Antibody edits against a STAS domain-containing protein

The target is a STAS domain-containing protein from Nitrospirota: MEETPITSMIPEASILRPLGDLTIFEAAQFHADLLALHQQEGPLHIDLREVTCMDSSCVQLMVAATRSGRVTVQGYSSRIRDKFEQIGFAQFLPTQES

The starting antibody Fv, numbered sequentially along each chain: VH: QVQLQQSGPELVRPGVSVKISCKGSGYTFTGHLMHWVKQSHAESLEWIGVISPGLGETNYNQKFKDKATMTVDISSSTAYLELARLTSEDSAIYYCARREAMIRALGYWGQGTLVTVSS VL: DIVMTQTPKFLLVSAGDKVTITCKASQSVSIGLTWYQQKPGQSPKLLIYYASNRYTGVPDRFTGSGYGTDFTFTISTVQAEDLAVYFCQQSLSKPWTFGGGTKVEIK

Backbone model:
């Protein structure tokens, strides 16, 4: 199935857009959101464009979510990539270069 | 099906405390953050704070840090807002509101609890 | 705290008119802007989240747009049941903050 990069073609229910901080305070809700995302059919998306920071708990939750094979992670900043590298999970972020 | 049922109106004297309840039903209580919002009049909404029912962790608007205490009782699926040392400025409608899954917005609101502080 | 400045404060319109409400943030809130409707005697109701997404069950006449600091909410053809106060609210930064509201009345 061809996946369109333009977000207007992707059902909103299939896109999780966290906003601001994803820390231990957010971890329970983030986990619940990941479970709700996985109730949708077809390809799933996590767009990190508006995430300002993540701690190790939410990084681990996202890593676990990507193991379904259905999730495309996109939009992450260099700060978010650096956090994944710092704790040893950089390989779970797809390359976003041109 | 998702419902947030708040306790009834409170008429109290200055200086006392009041504890408002908000019972959630029709969803997994620990799976959603619960927010509290004050409405002093028709055009004045203020965010009091948020509590994580699963973790018990809280984040308060600094304005309300010494006024409000948020707690939960998971066994009864009930969130509580306690307001201390009430003054006439605390007279308002207080709402609980559940954060919607996957979005940072408040999709379900309780009916509101009117608190009136009079001498 | 991020200040949300909402204009106009009051609108008196006829059924079928277009309503436009603006909301300006004192600093960028990215897409973290929500619109609520509060009808007389009722709790707020979520209409638009993340600036432009209609919540489930919200009619197509309600739309939102914007990014960063400048946001617009529109009712394309206002109906009698749309009599309410409308609020914008930012959810990027704690404390979450609301605009001052816009009262829409239908003559």
């Amino acid at each position: 199935m061809e996946e369109t990069p333009i977000t207007s073609m992707i059902p909103e229910a299939s896109i999780l857009r966290p906003l601001g901080d994803l820390t231990i305070f957010e971890a329970a809700q983030f986990h619940a959101d990941l479970l709700a995302l996985h109730q949708q059919e077809g390809p799933l998306h996590i767009d990190l464009r508006e995430v300002t920071c993540m701690d190790s708990s939410c990084v681990q939750l996202m890593v676990a979510a990507t193991r379904s094979g259905r999730v495309t992670v996109q939009g992450y900043s260099s700060r978010i990539r650096d956090k994944f590298e710092q704790i040893g999970f950089a390989q779970f972020l797809p390359t976003q270069e041109s | 099906q998702v419902q947030l049922q708040q306790s009834g109106p409170e008429l109290v004297r200055p200086g006392v405390s009041v504890k408002i309840s908000c019972k959630g039903s029709g969803y997994t209580f620990t799976g959603h953050l619960m927010h509290w919002v004050k409405q002093s009049h028709a055009e004045s909404l203020e965010w009091i704070g948020v509590i994580s029912p699963g973790l018990g962790e809280t984040n308060y608007n600094q304005k309300f840090k010494d006024k409000a205490t948020m707690t939960v009782d998971i066994s009864s699926s009930t969130a509580y807002l306690e307001l201390a040392r009430l003054t006439s400025e605390d007279s308002a409608i207080y709402y609980c509101a559940r954060r919607e899954a996957m979005i940072r917005a408040l999709g379900y609101w309780g009916q509101g609890t009117l608190v009136t502080v009079s001498s | 705290d991020i200040v949300m400045t909402q204009t106009p404060k009051f609108l008196l319109v006829s059924a079928g008119d277009k309503v436009t409400i603006t909301c300006k943030a004192s600093q960028s809130v990215s897409i973290g802007l929500t619109w609520y409707q509060q009808k007389p005697g009722q709790s707020p109701k979520l209409l638009i989240y993340y600036a432009s997404n209609r919540y489930t069950g919200v009619p197509d006449r309600f739309t939102g747009s914007g990014y960063g600091t400048d946001f617009t909410f529109t009712i394309s053809t206002v109906q009698a049941e749309d009599l309410a106060v409308y609020f914008c609210q930012q959810s990027l930064s704690k404390p979450w903050t609301f605009g001052g509201g816009t009262k829409v009345e239908i003559k």

All structures and binding effects described here come from computation, not measurement.

1. What does heavy p.Met102Arg do in CDR-H3, where methionine rests against target Leu16, Asp33, Ala36 and Leu37 and its backbone hydrogen-bonds to Asp33? The edit is computed to be highly unfavorable. No reliable pose emerges, perhaps because a charge suits this largely nonpolar patch poorly.

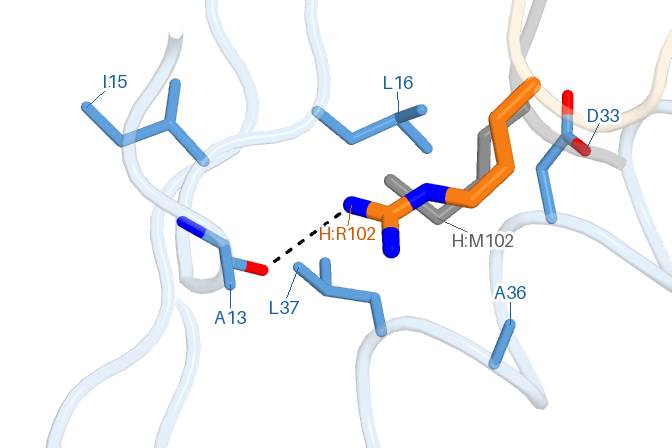
Heavy p.Met102Arg, old side chain gray and new orange, with target residues including Leu16, Asp33 and Leu37 in blue. Throughout, dashed lines are the polar contacts of just the one model drawn; some don't hold up in repeat predictions, and the text doesn't count them.

2. Heavy Leu33 contacts target Gln29 through packing and a backbone hydrogen bond, while light Gly32 grazes target Leu19. How does heavy p.Leu33Tyr/light p.Gly32Glu fare? It scores far below the parent. The antibody cannot be placed confidently; either larger side chain might crowd the interface.

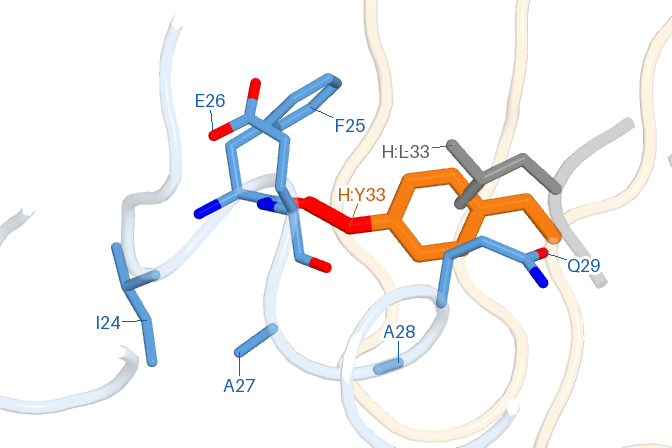
Heavy p.Leu33Tyr with target Phe25, Ala28 and Gln29.

3. What follows from heavy p.Arg104Gln/light p.Ser30Lys, given that the arginine lies against target Leu19 and bonds to its backbone, and the serine hydrogen-bonds to target Glu50? The pair is predicted to stabilize the complex and becomes the parent. Gln104 still touches Leu19, and Lys30 meets Glu50 and Thr52, though both old bonds and heavy Leu33's backbone bond disappear. Lysine may suit the acidic neighborhood, but neither edit is tested alone.

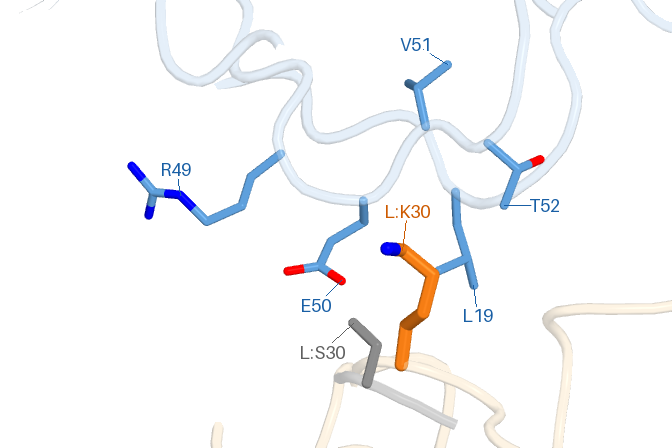
Light p.Ser30Lys with target Glu50 and Thr52.

4. Heavy Leu33 and Arg99 both lean on target Gln29, and Arg99 forms a salt bridge with target Asp33. What happens with heavy p.Leu33Tyr/p.Arg99Gly? The result falls far below the parent, with no dependable pose. Glycine cannot make the salt bridge, though the tyrosine could also be responsible.

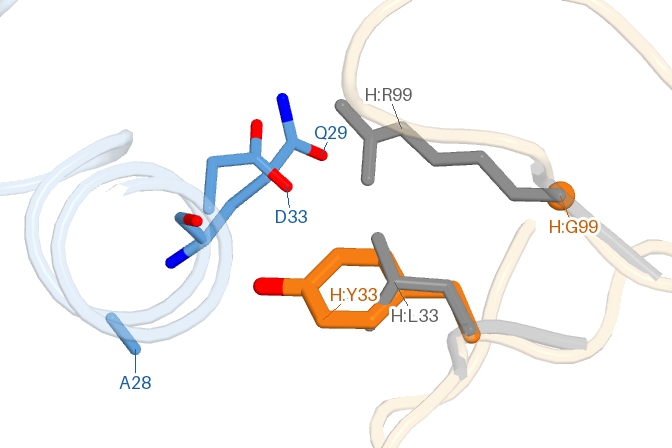
Heavy p.Leu33Tyr/p.Arg99Gly laid onto the parent's pose, with target Gln29 and Asp33.

5. How does heavy p.Ser52Asn/p.Glu57Ala affect CDR-H2, where neither old residue holds a steady target contact in the parent? It is computed to be favorable and is carried forward. Asn52 hydrogen-bonds to the backbone of target Phe25, and Asn52, Ala57, Leu33 and Val50 of the heavy chain all gather against that residue. Together the edits probably give its aromatic ring a snugger, less charged surrounding.

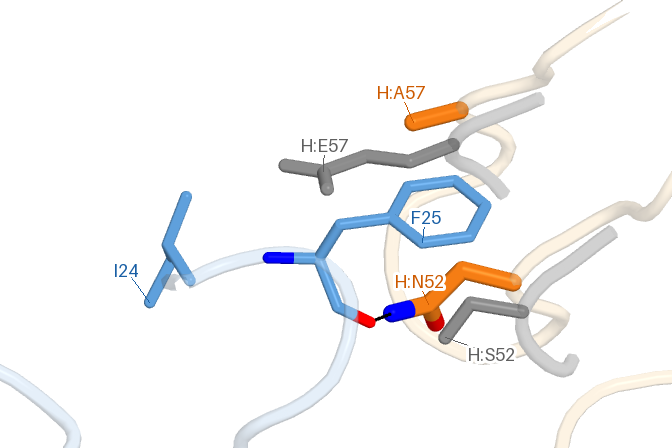
Heavy p.Ser52Asn/p.Glu57Ala with target Ile24 and Phe25, the old binder laid onto the new pose.

6. Heavy Arg99 hydrogen-bonds to target Gln29 and pairs with target Asp33; light Leu92 touches target Leu19 and Thr52. Where does heavy p.Arg99Lys/light p.Leu92Tyr land? It scores below the parent. Lys99 keeps the salt bridge but drops the Gln29 bond, while Tyr92 bonds to Thr52. The heavy chain's hold on target Phe25 also loosens, which may outweigh the new bond.

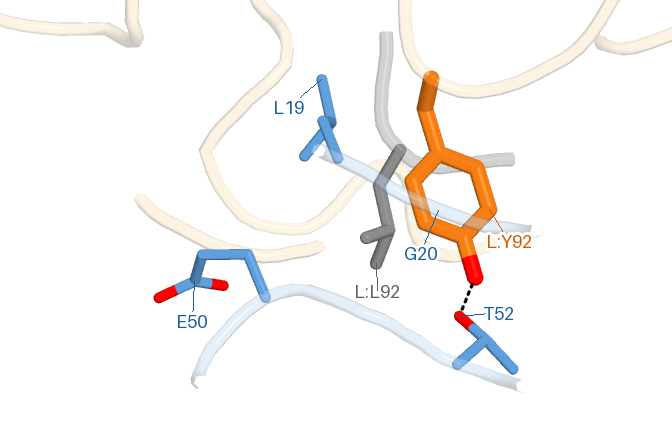
Light p.Leu92Tyr with target Leu19, Gly20 and Thr52.

7. What comes of light p.Tyr49Ser/p.Asn53Asp, which replaces a framework residue and a CDR-L2 residue that only brush target Glu12? Predicted stability is about unchanged, and the parent stays. Ser49 has no lasting contact, while Asp53 forms a salt bridge with target Arg17. At the interface's edge, such a bridge may barely repay the water it displaces.

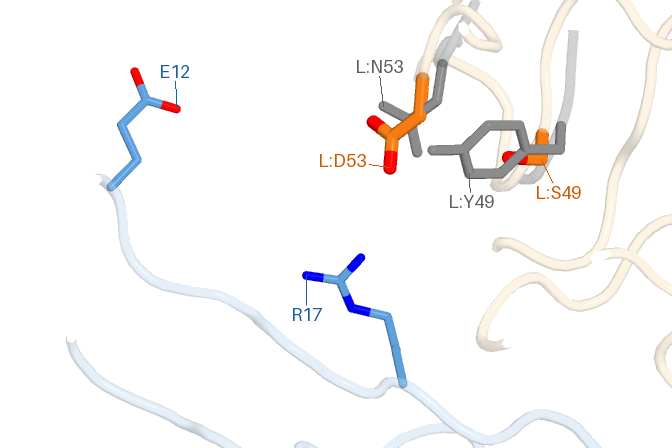
Light p.Tyr49Ser/p.Asn53Asp with target Glu12 and Arg17.

8. Heavy Asn52 holds target Phe25, while light Tyr50 bonds to the backbone of target Arg17 and lies against Leu19. What is the effect of heavy p.Asn52Tyr/light p.Tyr50Asp? The pair is predicted to destabilize the complex. Tyr52 touches target Ala28 instead, heavy Leu33 and Val50 leave Phe25, and Asp50 finds no steady partner. Lost packing at either site could explain the drop.

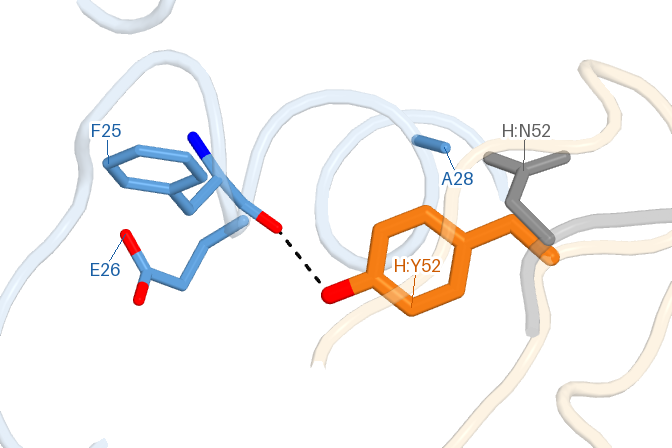
Heavy p.Asn52Tyr with target Phe25 and Ala28, the old binder laid onto the new pose.

9. How does heavy p.Met102Arg behave in this parent, where methionine still touches target Leu16, Asp33, Ala36 and Leu37? It is computed to be unfavorable. Arginine reaches the backbones of target Glu12 and Ile15 but gives up Ala36 and Leu37. Its new hydrogen bonds apparently do not make up for the nonpolar packing.

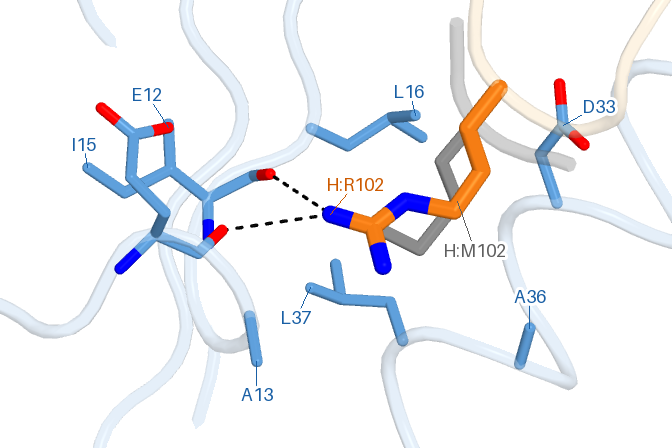
Heavy p.Met102Arg with target Glu12, Ile15, Leu16 and Leu37.

10. Light Ile31 rests on target Glu50, and light Leu92 on target Leu19 and Thr52. What does light p.Ile31Thr/p.Leu92His change? It scores about level with the parent and is not kept. Thr31 adds hydrogen bonding to Glu50, whereas His92 only skims target Gly20, so a gain and a loss may cancel.

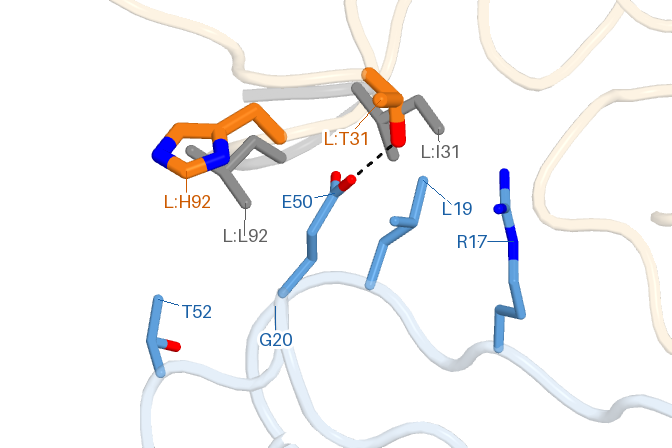
Light p.Ile31Thr/p.Leu92His with target Leu19, Gly20, Glu50 and Thr52.

11. What about heavy p.Leu33Pro/light p.Ile31Arg, when the leucine touches target Phe25 and bonds through its backbone to target Gln29, and the isoleucine touches target Glu50? The variant scores below the parent. Arg31 gains a salt bridge with Glu50, but the Gln29 bond goes, and heavy positions 33, 50 and 52 release Phe25. Proline, which lacks a backbone amide hydrogen, may disturb this cluster.

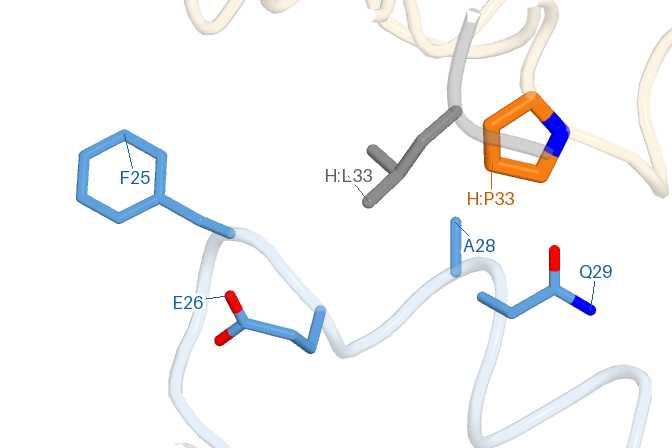
Heavy p.Leu33Pro with target Phe25 and Gln29.

12. Light Tyr50 hydrogen-bonds to the backbone of target Arg17 and contacts Leu19. How does light p.Tyr50Leu compare? This edit is predicted to stabilize the complex, making it the new parent. Leucine gives up those contacts and settles against Arg17, while heavy Met102 loses its packing against target Asp33 and Ala36. A compact nonpolar group may fit arginine's hydrocarbon stem, though the contacts alone do not explain the gain.

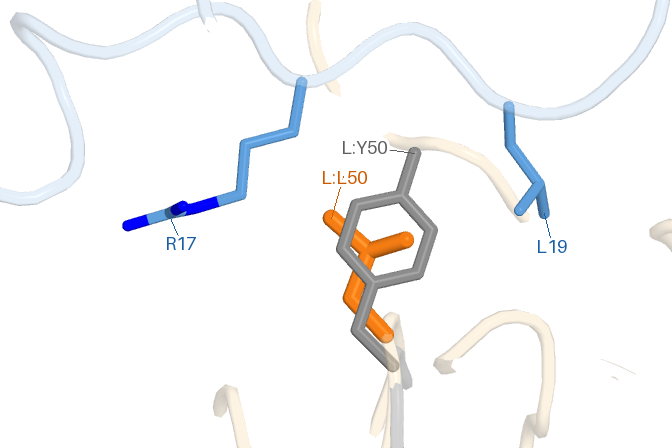
Light p.Tyr50Leu with target Arg17 and Leu19.

13. What does heavy p.Gly31Ser do in CDR-H1, where glycine only grazes target Ala28, Gln29 and Ala32? It is computed to be strongly unfavorable. Serine still skims Gln29 and Ala32, and elsewhere light Asn53 loses its bond to target Glu12. These small shifts leave the drop unexplained; the loop may need glycine's flexibility or tiny size.

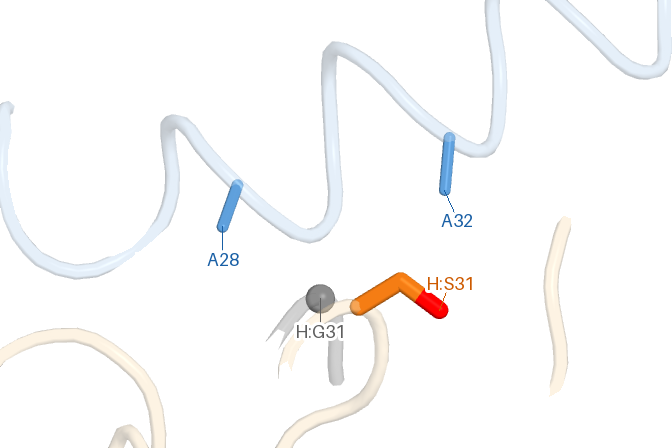
Heavy p.Gly31Ser with target Ala28 and Ala32.

14. Light Asn53 now touches and hydrogen-bonds to target Glu12. What results from light p.Asn53Arg? The computed effect is roughly neutral, so the parent remains. Arg53 forms a salt bridge with Glu12 but also sits near the positive target Arg17, and attraction and repulsion plausibly offset each other.

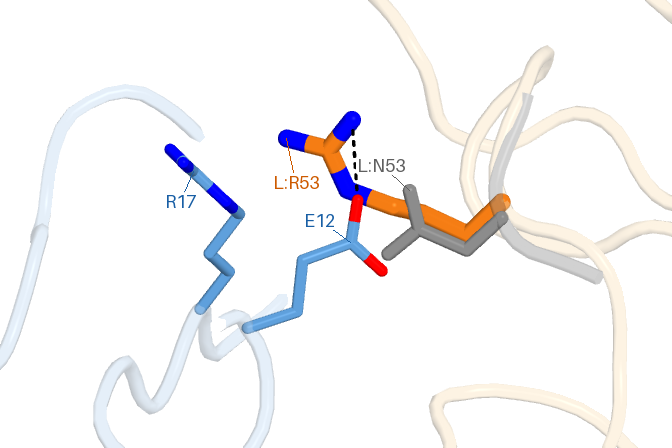
Light p.Asn53Arg with target Glu12 and Arg17.

15. How does heavy p.Gly31Ser/p.Met102Arg fare, replacing the glycine beside target Ala28, Gln29 and Ala32 and the methionine on target Leu16 and Leu37? It scores far below the parent and yields no trustworthy pose. Each edit was unfavorable alone, so both probably contribute.

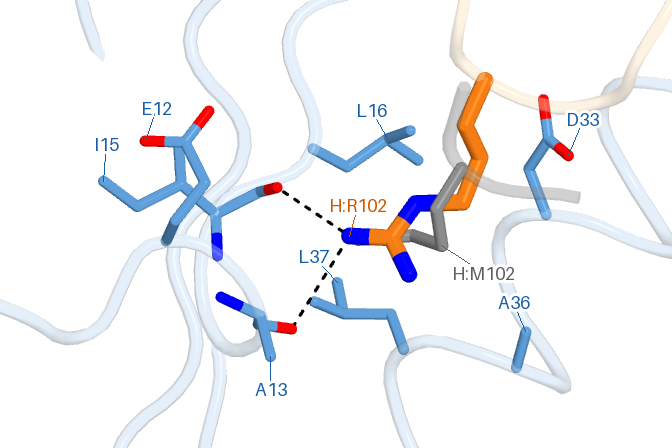
Heavy p.Met102Arg with target Leu16, Asp33 and Leu37.

16. Heavy Asn52 packs against target Phe25 and bonds to its backbone. What does heavy p.Asn52Tyr do by itself? It is predicted to destabilize the complex greatly. Tyrosine again meets target Ala28, heavy Leu33 and Val50 lose Phe25, and heavy Leu55 loses target Ile24. The ring is probably too bulky for the close fit around Phe25.

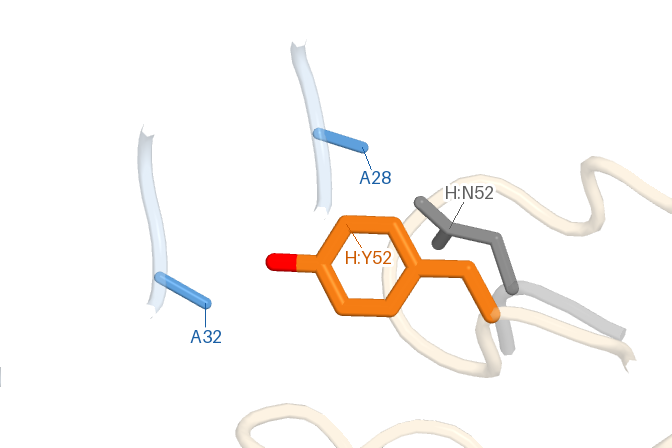
Heavy p.Asn52Tyr with target Ala28 and Ala32, the old binder laid onto the new pose.

17. What happens under heavy p.Met102Arg/light p.Lys94Arg, where the methionine touches target Leu16 and Leu37 and the lysine forms a salt bridge with target Glu26? The pair is computed to be very unfavorable, and its pose is uncertain. Given its earlier results, Arg102 is the likelier cause; the effect of Arg94 cannot be separated.

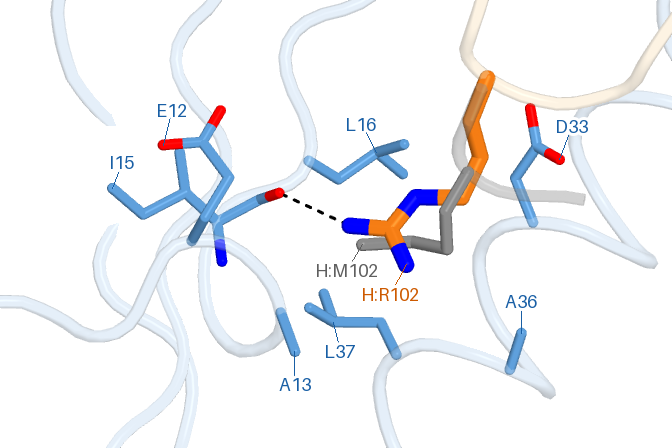
Heavy p.Met102Arg with target Leu16, Ala36 and Leu37.

18. Heavy Gln104 lies along target Arg17, Pro18 and Leu19, and light Asn53 bonds to target Glu12. Where does heavy p.Gln104Asn/light p.Asn53Asp stand? It scores far below the parent. The shorter Asn104 keeps Leu19 and bonds to Arg17's backbone but no longer packs against Arg17 or Pro18, and Asp53 has no steady contact. Reduced reach or repulsion from Glu12 could be responsible.

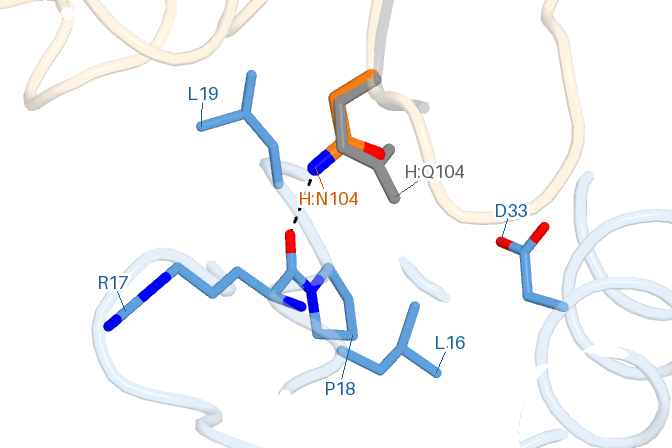
Heavy p.Gln104Asn with target Arg17, Pro18 and Leu19.

The best design is the one from trial 12, combining heavy p.Ser52Asn/p.Glu57Ala/p.Arg104Gln with light p.Ser30Lys/p.Tyr50Leu. It scores far above the start and has a confidently predicted interface.

Its sequence: VH: QVQLQQSGPELVRPGVSVKISCKGSGYTFTGHLMHWVKQSHAESLEWIGVINPGLGATNYNQKFKDKATMTVDISSSTAYLELARLTSEDSAIYYCARREAMIQALGYWGQGTLVTVSS VL: DIVMTQTPKFLLVSAGDKVTITCKASQSVKIGLTWYQQKPGQSPKLLIYLASNRYTGVPDRFTGSGYGTDFTFTISTVQAEDLAVYFCQQSLSKPWTFGGGTKVEIK

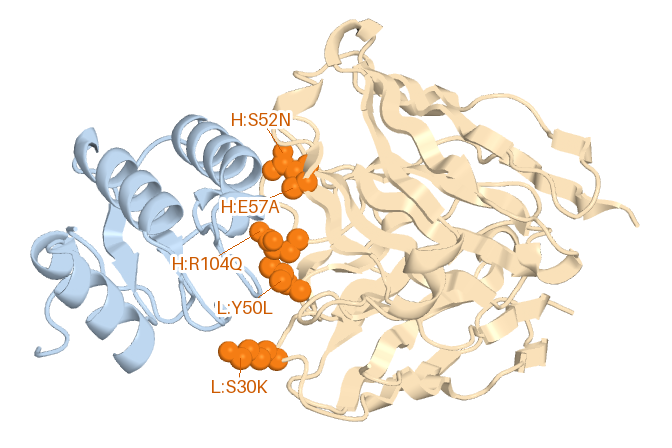
The final complex, target pale blue and binder pale orange, with side chains that differ from the start as orange spheres.

The predictions favor a close fit around target Phe25, built from heavy Leu33, Val50 and Ala57, with Asn52 bonding to the target backbone. They favor nonpolar heavy Met102 against target Leu16 and Leu37, and retain the salt bridges from heavy Arg99 to target Asp33 and light Lys94 to target Glu26. Along target Arg17 to Leu19, the preferred design uses uncharged heavy Gln104 and light Leu50 and Leu92, with light Lys30 beside target Glu50.

The clearest things to avoid are arginine at heavy 102, tyrosine at heavy 52 and even a small serine in place of heavy Gly31. Replacing heavy Leu33 or Arg99 also looks risky, though these were changed only in pairs. New salt bridges from light 31 or 53 came with no net predicted gain, so the predictions favor preserving packing over adding charges at the rim.